The target is NrdH-redoxin from Gammaproteobacteria: MKKIIVLIAALAIYQQWDRIKAFVAPEPPVVASSGEVILYSTAWCGYCTKARNFMNEKGIAFREEDIEKSASARQAYEALGGRGVPLLNVKGTVISGYNPQAIAKAAR

The starting binder is an antibody Fv: VH: EVQLQQSGAELVKPGASVKLSCKASGYTSTDFEMHWVKQRPGRGLEWIGRIDMEDGDTKYNLKFKSKATLTVDKPSSTAYMQLSSLTSEDSAVYYCARDPDGGFYYFAYWGQGTTLTVSS VL: QAVVTQESALTTSPGETVTLTCRSSTGEGAGLHFVNWVQEKPRHLFTGLIGGTTNRVPGVPARFSGSLIGNKAALTITGAQTEDEAIYFCALPYKSETVFGGGTKLTVL

In silico complex, binder last:
């Protein structure tokens, strides 16, 4: 049982290696939102529109939080180490900027 | 290395139009925005607008919406700005600038500028 | 209409720490999280320094840092050098547009 759990954890780490490298840098802790896809955006953000359209086209369910209109969205964004828009939390994987390949991979 | 190569200086008459270019090189992605900025002598910077280099979507400073038209030739990674109905107020240095990673550094890399002189 | 305010001029000395500020007239909080800092050196040499208010552009010297201090964005040069003598602009988003500040002329003596 414990050896199987360790093996599963090692495989998960391996599959997420590119995202783990992003977290090894001294960034704020990831605030995981299990099973959810959250787009942090602003009304003026062109790349946020691209991310929204991509997720709609791929059938990736998400909710959107405007960080200029919602104080709680702003706090969550800052807790994730937000560095511009879009910022996505894709089932616990934090993606900065518009990266459709990373979004699709993390959404699987 | 990312480079923005702008077209050469222009001397044009009032009432004419001019098309300035900005070619991006040293980068393989077209998923970035190209910004255009005006600088007149002794004055600050004015943002003209931006264009998405992938799909051609544009946003303009309202002040320039009837003056400037932004386009892109995606295969050559070249952005264009056409300025119409030129007056002496359009004499300036025009810059392109880019955001290389989708939302952080709107003005990380700059072209060398194109000097436009509108002279009767 | 938004106005972005910067100090018109500042003077510092080599080795000193200097802080430049950038404030929006609208007081909009979110725009201050997307500030870009740009350096202009003679002969129209423009270089991006900071984006997203705090994020240094790759290759920019570590002495440049960005922060948010109250209702202002700040560019701090820790240990200023004579080569840092330049004009510094901030830019921030407002209603789908970008607004530049008037620029701060930094003199290093």
């Amino acid at each position: 049982m414990k050896k199987i759990i360790v093996l599963i954890a090692a495989l998960a780490i391996y599959q997420q290696w590119d995202r783990i490298k992003a977290f090894v840098a001294p960034e704020p802790p990831v605030v995981a939102s299990s099973g959810e896809v959250i787009l942090y955006s602003t009304a003026w953000c062109g790349y946020c529109t691209k991310a929204r359209n991509f997720m709609n086209e791929k059938g990736i369910a998400f909710r959107e939080e405007d960080i200029e209109k919602s104080a709680s969205a702003r706090q969550a964004y800052e807790a994730l180490g937000g560095r511009g828009v879009p910022l996505l939390n894709v089932k616990g994987t934090v993606i900065s900027g518009y990266n459709p390949q990373a979004i699709a991979k993390a959404a699987r | 290395e990312v480079q923005l190569q702008q077209s050469g200086a222009e001397l044009v008459k009032p009432g004419a139009s001019v098309k300035l270019s900005c070619k991006a090189s040293g980068y393989t992605s077209t998923d970035f925005e190209m910004h255009w900025v005006k600088q007149r002598p002794g004055r600050g910077l004015e943002w003209i607008g931006r264009i998405d280099m992938e799909d051609g979507d544009t946003k303009y400073n309202l002040k320039f919406k009837s003056k400037a038209t932004l386009t892109v030739d995606k295969p050559s990674s070249t952005a264009y700005m056409q300025l119409s109905s030129l007056t002496s107020e359009d004499s300036a240095v025009y810059y392109c600038a880019r955001d290389p990673d989708g939302g952080f550094y709107y003005f990380a890399y700059w072209g060398q500028g194109t000097t436009l002189t509108v002279s009767s | 209409q938004a106005v972005v305010t910067q100090e018109s001029a500042l003077t510092t000395s080599p080795g000193e720490t200097v802080t430049l500020t950038c404030r929006s007239s609208t007081g909009e909080g979110a725009g201050l999280h997307f500030v870009n800092w740009v350096q202009e050196k003679p002969r129209h040499l423009f270089t991006g320094l900071i984006g997203g208010t705090t994020n240094r552009v790759p290759g920019v010297p570590a002495r440049f840092s960005g922060s948010l201090i109250g209702n202002k964005a700040a560019l701090t040069i820790t240990g200023a050098q004579t080569e840092d003598e330049a004009i510094y602009f901030c830019a921030l988003p407002y209603k789908s547009e970008t607004v530049f500040g008037g620029g701060t002329k930094l003199t290093v003596l």

The site spans the target's loop at Thr42 to Trp44, the helix carrying Tyr47 and Lys50, the loop through Arg83 to Pro86, and the stretch from Ser96 to Tyr98. Binder residues are labelled heavy or light and numbered sequentially along each chain; unlabelled residues are the target's.

All structures and binding changes here are computed, and none has been checked by measurement. Each trial modifies the reference, the best design so far. Initially this is the starting antibody, which has no reliable pose.

## Trial 1

Suppose someone changes heavy glycine 102, in CDR-H3, to arginine. Would that be an upgrade for binding?

Yes, a predicted upgrade, and it becomes the reference. The arginine only grazes Gly97 and Tyr98, so its contacts explain little.

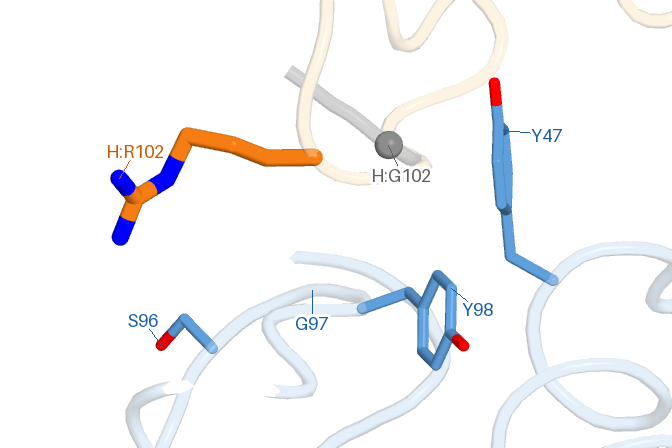
Heavy glycine 102 to arginine near Gly97 and Tyr98, with old side chains gray, new ones orange and target residues blue. Here and below, any dashes link polar atoms that lie close in one sampled model; the discussion ignores those that don't recur across predictions.

## Trial 2

Heavy Glu33 lies against Tyr47, and heavy Asp52 forms a salt bridge with Lys50. What's the likely effect of heavy glutamate 33 to valine with heavy aspartate 52 to arginine?

A predicted loss in binding, with no reliable pose. Placing arginine beside Lys50 may turn attraction into repulsion, though the valine could also contribute.

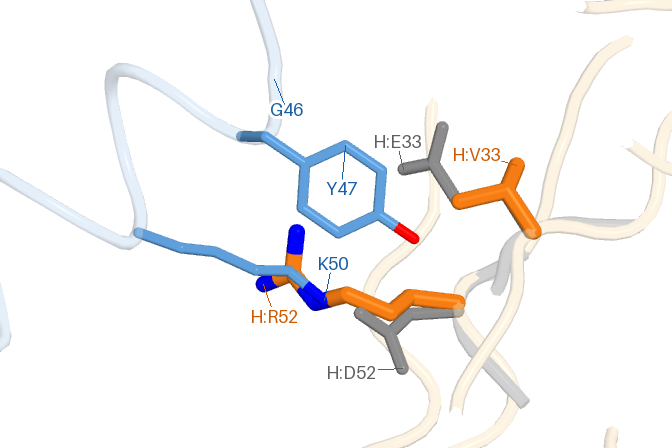
Heavy valine 33 and arginine 52, overlaid on the reference pose near Tyr47 and Lys50.

## Trial 3

Heavy Gly103 brushes Tyr47 and Val85, while light Glu28 makes no lasting contact. True or false: heavy glycine 103 to tyrosine with light glutamate 28 to aspartate strengthens binding.

True, predicted binding improves greatly, and both are kept. The tyrosine lies along Arg83 to Leu87, Ser96 and Gly97, hydrogen-bonding to the backbone of Arg83, Gly84 and Val85. Light Asp28 stays clear of the target, so the ring probably matters more.

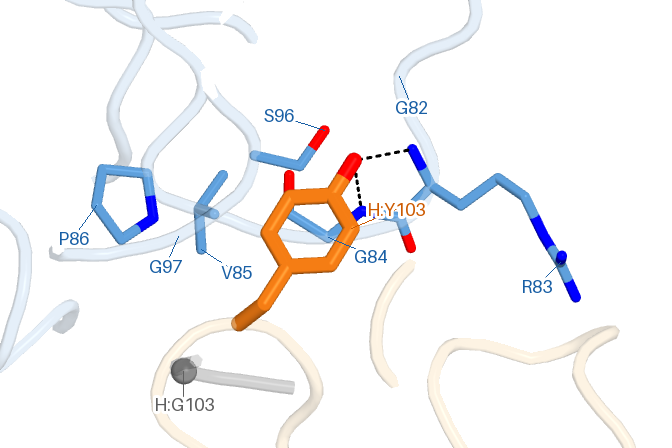
Heavy glycine 103 to tyrosine beside Arg83 to Pro86.

## Trial 4

Heavy Arg102 now contacts Tyr47 and Tyr98; light Phe34 meets Thr42, Trp44, Ile67, Gly84 and Val85. With heavy arginine 102 to glycine and light phenylalanine 34 to tryptophan, is binding tighter or looser?

Far looser in the prediction, with no dependable pose. Tryptophan may overfill the phenylalanine's niche, and the arginine's packing is removed too.

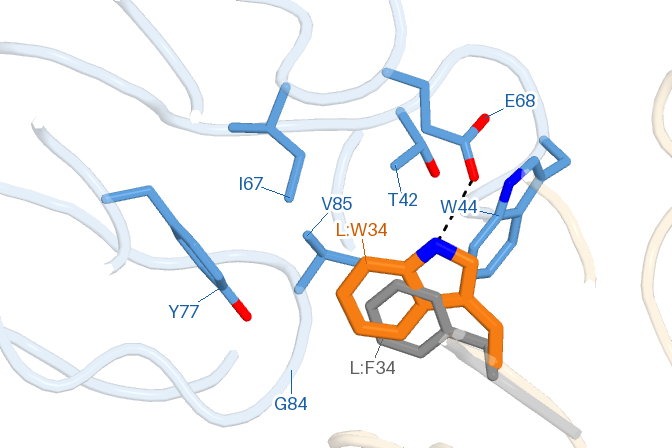
Light phenylalanine 34 to tryptophan among Trp44, Ile67 and Val85.

## Trial 5

Heavy Arg102 rests on Tyr47 and Tyr98; heavy Tyr105 touches Trp44, Cys45 and Val85 and both contacts and hydrogen-bonds to Tyr47. Would heavy arginine 102 to leucine with heavy tyrosine 105 to asparagine be an upgrade?

No, a large predicted downgrade, leaving the pose unresolved. Asparagine probably cannot cover the ring's hydrophobic footprint, though the leucine's share is unknown.

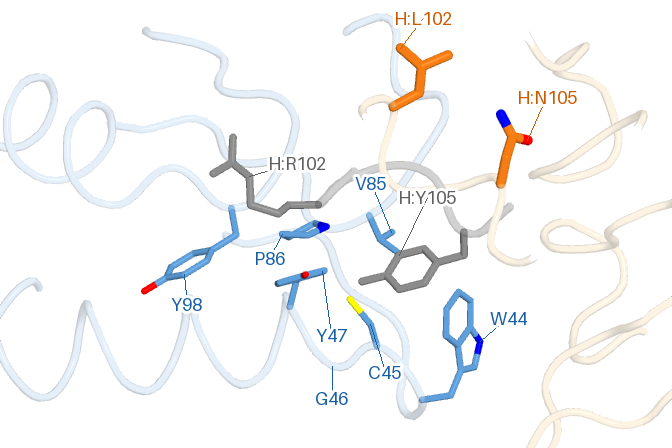
Heavy leucine 102 and asparagine 105, overlaid on the reference pose near Trp44, Tyr47 and Tyr98.

## Trial 6

Heavy Tyr103 and heavy Tyr105 both hydrogen-bond to target backbone. What's the likely effect of heavy tyrosine 103 to phenylalanine with heavy tyrosine 105 to phenylalanine?

A large predicted loss, and no trustworthy pose. Only two hydroxyls are removed, suggesting that at least one anchors the loop.

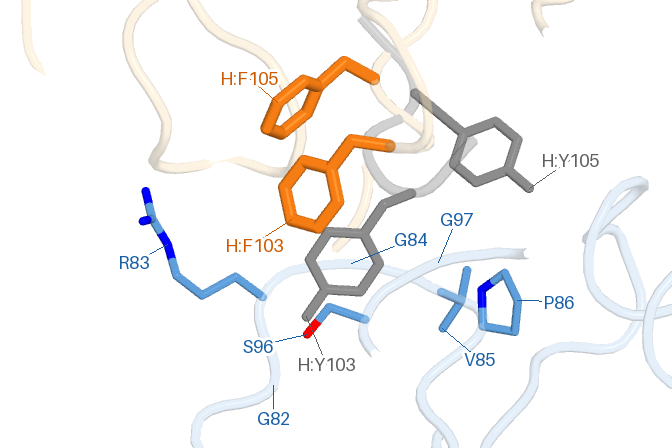
Heavy phenylalanines 103 and 105, overlaid on the reference pose, with Arg83 to Pro86.

## Trial 7

Heavy Glu33 leans on Tyr47, and light Ser96 skims Ala43 and Trp44. True or false: heavy glutamate 33 to leucine with light serine 96 to threonine strengthens binding.

True, modelled binding improves, and both carry forward. The leucine fits against Gly46, Tyr47 and Lys50, and the threonine against Ala43. Heavy Asp31 replaces heavy Asp55 in a salt bridge with Lys50. Added nonpolar contact at either position may explain the gain.

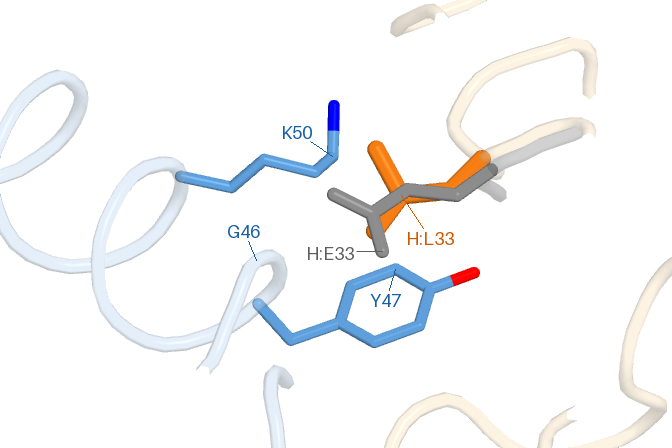
Heavy glutamate 33 to leucine near Gly46, Tyr47 and Lys50, with the old binder overlaid on the new pose.

## Trial 8

Heavy Leu33 covers Gly46, Tyr47 and Lys50. Does heavy leucine 33 to tryptophan bind more tightly or more loosely than the reference?

More loosely, by prediction. Tryptophan still touches Gly46 and Tyr47, but loses Lys50 and the backbone hydrogen bond to Tyr47. Neighbouring contacts rearrange, suggesting the ring is too bulky.

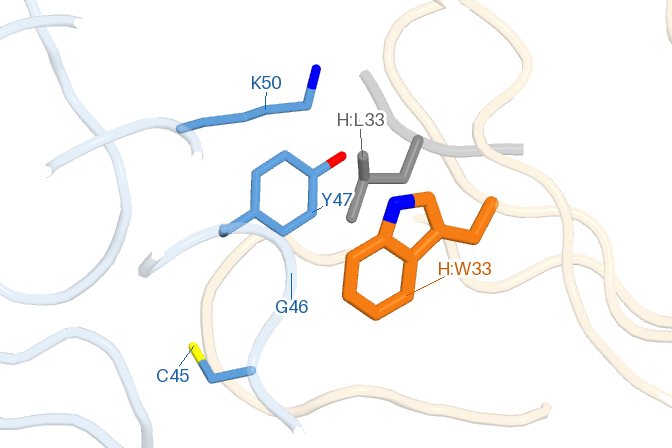
Heavy leucine 33 to tryptophan beside Gly46, Tyr47 and Lys50.

## Trial 9

Heavy Phe32 grazes Tyr47, while heavy Arg102 contacts Tyr47 and Tyr98. Suppose someone makes heavy phenylalanine 32 to tyrosine and heavy arginine 102 to glycine. Is that an upgrade?

Yes, a computed upgrade, and the new reference. The tyrosine only brushes Tyr47 and Lys50, the glycine keeps a backbone hydrogen bond to Tyr98, and light His33 gains contact with Arg74. These contacts give no clear cause, but the arginine appears dispensable here.

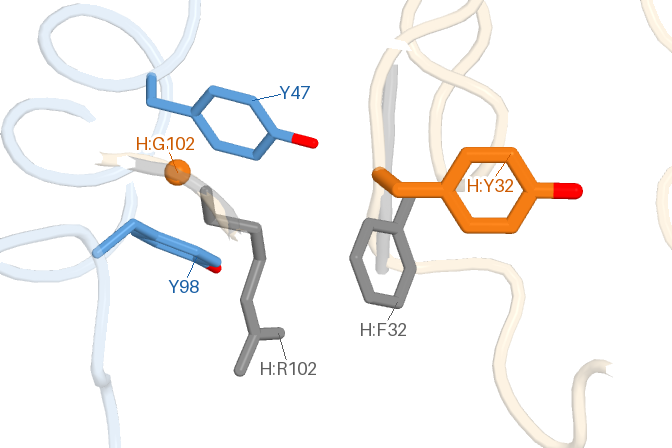
Heavy phenylalanine 32 to tyrosine and arginine 102 to glycine near Tyr47 and Tyr98.

## Trial 10

Heavy Asp99 contacts Tyr47, heavy Pro100 grazes it, heavy Tyr106 has no lasting contact, and light Thr96 meets Ala43. What's the likely effect of heavy aspartate 99 to proline, proline 100 to alanine and tyrosine 106 to arginine, plus light threonine 96 to serine?

A large predicted loss, with no settled pose. Moving a proline may reshape CDR-H3, but four simultaneous mutations obscure the cause.

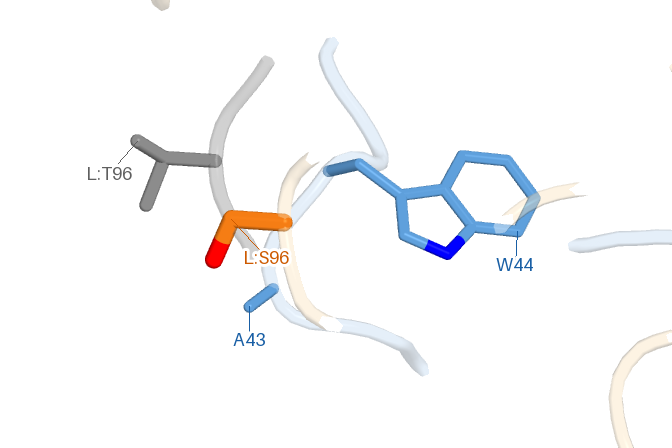
Light threonine 96 to serine near Ala43 and Trp44.

## Trial 11

Light Gly31 skims Glu68, and light Pro93 sits against Trp44. True or false: light glycine 31 to histidine with light proline 93 to valine strengthens binding.

False; computed binding is much weaker and the pose uncertain. Glycine and proline both shape loops, so either mutation could disturb the fit around Trp44.

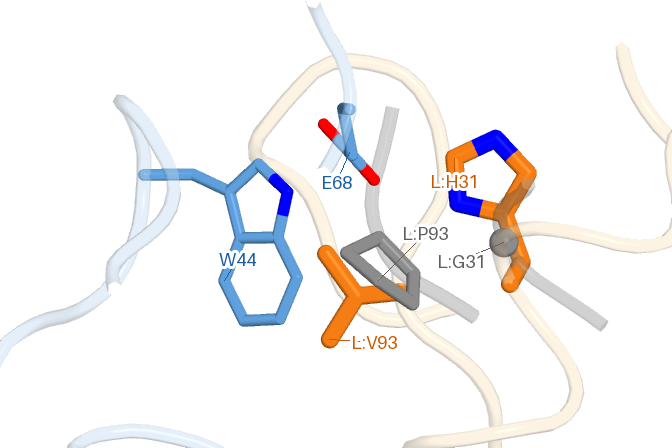
Light glycine 31 to histidine and proline 93 to valine near Glu68 and Trp44.

## Trial 12

Heavy Leu33 lies on the Tyr47 helix, and heavy Tyr103 along Arg83 to Pro86. Do heavy leucine 33 to glutamate and heavy tyrosine 103 to glycine tighten or loosen binding?

They are predicted to loosen it greatly. The glutamate retains only Tyr47, and the glycine merely brushes Tyr47 and Val85. Losing so much packing, along with the tyrosine's hydrogen bonds, is the likely reason.

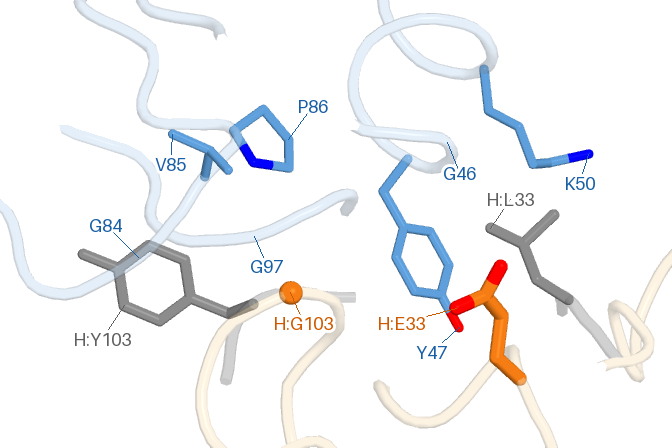
Heavy leucine 33 to glutamate and tyrosine 103 to glycine near Tyr47 and Val85.

## Trial 13

Heavy Leu33 contacts Tyr47, heavy Tyr103 the Arg83 loop, and light Phe34 and light Pro93 Trp44. Would heavy leucine 33 to proline and tyrosine 103 to asparagine, plus light phenylalanine 34 to isoleucine and proline 93 to asparagine, be an upgrade?

No, a steep predicted downgrade, without a credible pose. Several packing sites change together, so none can be singled out.

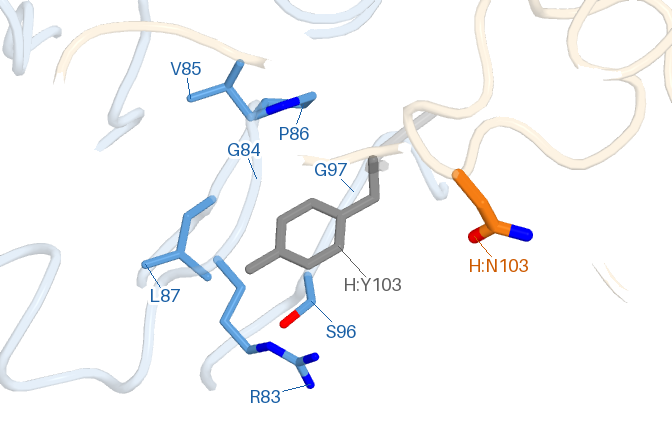
Heavy tyrosine 103 to asparagine, overlaid on the reference pose beside Arg83 to Leu87.

## Trial 14

Heavy Asp52 pairs with Lys50, heavy Tyr103 and heavy Phe104 contact Arg83, and light His33 touches Arg74. What's the likely effect of heavy aspartate 52 to serine, tyrosine 103 to tryptophan and phenylalanine 104 to leucine, plus light histidine 33 to lysine?

A predicted loss. The serine trades a salt bridge for a hydrogen bond, and the tryptophan loses the tyrosine's hydrogen bonds and its contact with Val85 and Pro86. The leucine keeps Arg83, while the lysine pairs with Glu78 but approaches the positive Arg74. Weaker polar matching may be responsible.

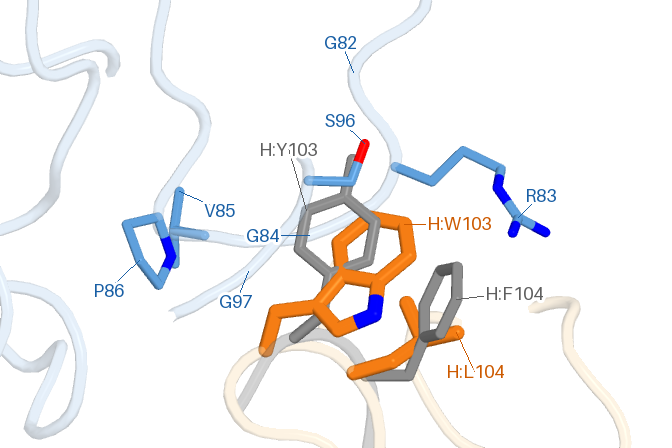
Heavy tyrosine 103 to tryptophan and phenylalanine 104 to leucine beside Arg83 to Pro86.

## Trial 15

Heavy Phe104 and light Asn55 engage Arg83, light Phe34 nestles among Trp44, Ile67 and Val85, and heavy Tyr106 lacks a steady partner. True or false: heavy phenylalanine 104 to leucine and tyrosine 106 to tryptophan, plus light phenylalanine 34 to valine and asparagine 55 to threonine, strengthen binding.

False; predicted binding falls sharply, with no clear pose. Valine may underfill the niche of light Phe34, though every mutation at that position comes with others.

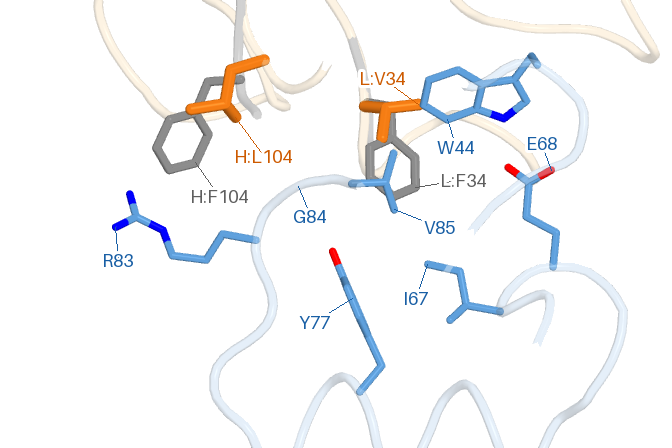
Light valine 34 and heavy leucine 104, overlaid on the reference pose near Trp44, Ile67 and Arg83.

## Trial 16

Heavy Gly102 hydrogen-bonds to Tyr98, heavy Phe104 contacts Arg83, light Thr54 grazes Arg83, and light Thr98 has no lasting contact. With heavy glycine 102 to arginine and phenylalanine 104 to isoleucine, plus light threonine 54 to serine and threonine 98 to tryptophan, is binding tighter or looser?

Tighter in the prediction, and all four are kept. The arginine rests on Tyr47 and Tyr98, the isoleucine on Arg83 and Gly84, and the tryptophan on Trp44; the serine has no steady contact. Heavy Asp99 and heavy Tyr106 gain hydrogen bonds to Tyr47 and Val85, respectively. Broader coverage plausibly explains the gain.

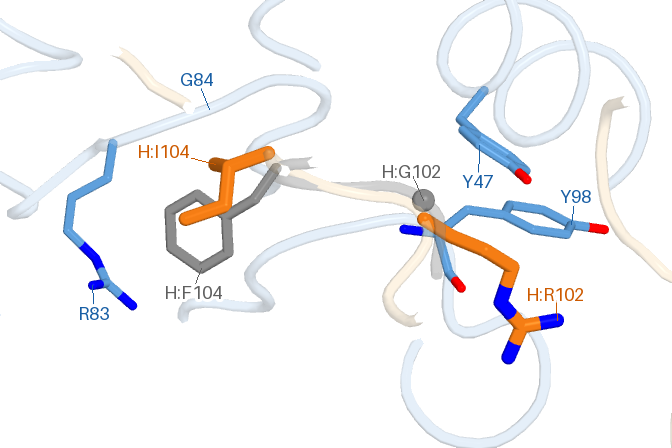
Heavy glycine 102 to arginine and phenylalanine 104 to isoleucine near Tyr47, Tyr98 and Arg83.

## Trial 17

Light Glu97 only skims Trp44. Suppose someone changes light glutamate 97 to aspartate. Would that be an upgrade?

No, the prediction is a wash, and the reference stays. Aspartate also skims Trp44, so shortening this peripheral acid probably matters little.

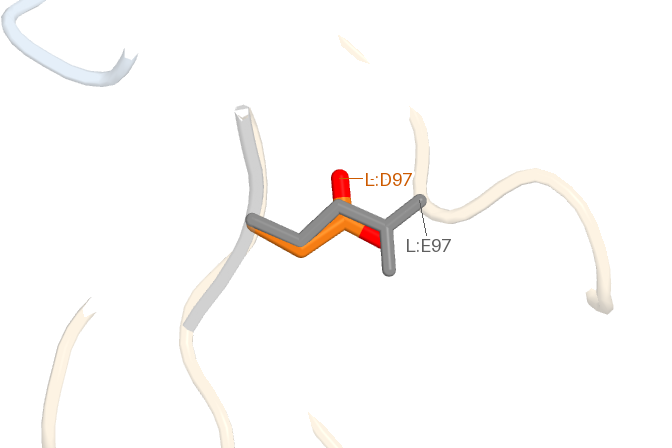
Light glutamate 97 to aspartate, with no target residue close enough to draw.

## What the target wants

The best design comes from trial 16, with a confidently modelled interface and far better predicted binding than the start: VH: EVQLQQSGAELVKPGASVKLSCKASGYTSTDYLMHWVKQRPGRGLEWIGRIDMEDGDTKYNLKFKSKATLTVDKPSSTAYMQLSSLTSEDSAVYYCARDPDRYIYYFAYWGQGTTLTVSS VL: QAVVTQESALTTSPGETVTLTCRSSTGDGAGLHFVNWVQEKPRHLFTGLIGGTSNRVPGVPARFSGSLIGNKAALTITGAQTEDEAIYFCALPYKTEWVFGGGTKLTVL

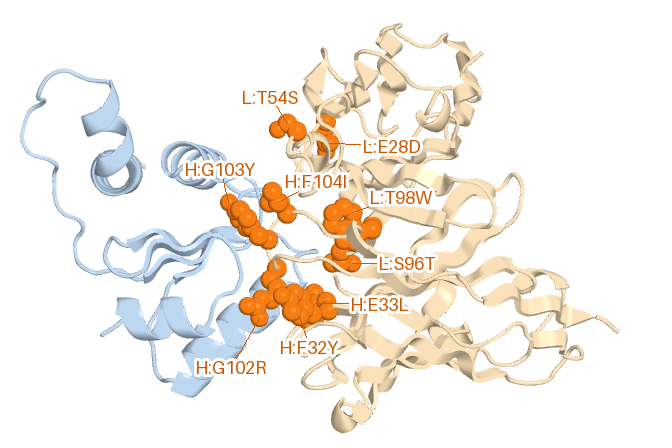
The final complex, with the target pale blue, the binder pale orange and mutated side chains as orange spheres.

The predictions favor tyrosine at heavy 103, where it both packs along the Arg83 to Pro86 loop and hydrogen-bonds to its backbone. Against the Tyr47 helix they favor a medium-sized hydrophobic residue, leucine, at heavy 33, with aspartates at heavy 31 and 52 for Lys50. Heavy Arg102 and heavy Ile104 extend the contact, although glycine and phenylalanine also serve there.

Trp44 is best surrounded by rings: light Phe34, light Pro93, light Trp98 and heavy Tyr106. Light Thr96 meets Ala43, while light His33 and light Asn55 supply hydrogen bonds to Arg74 and Arg83.

The predictions disfavor tryptophan at heavy 33. Less certainly, because these mutations come in groups, they argue against replacing heavy Tyr103, heavy Tyr105, light Phe34 or light Pro93, and against placing positive charge beside Lys50 or Arg74.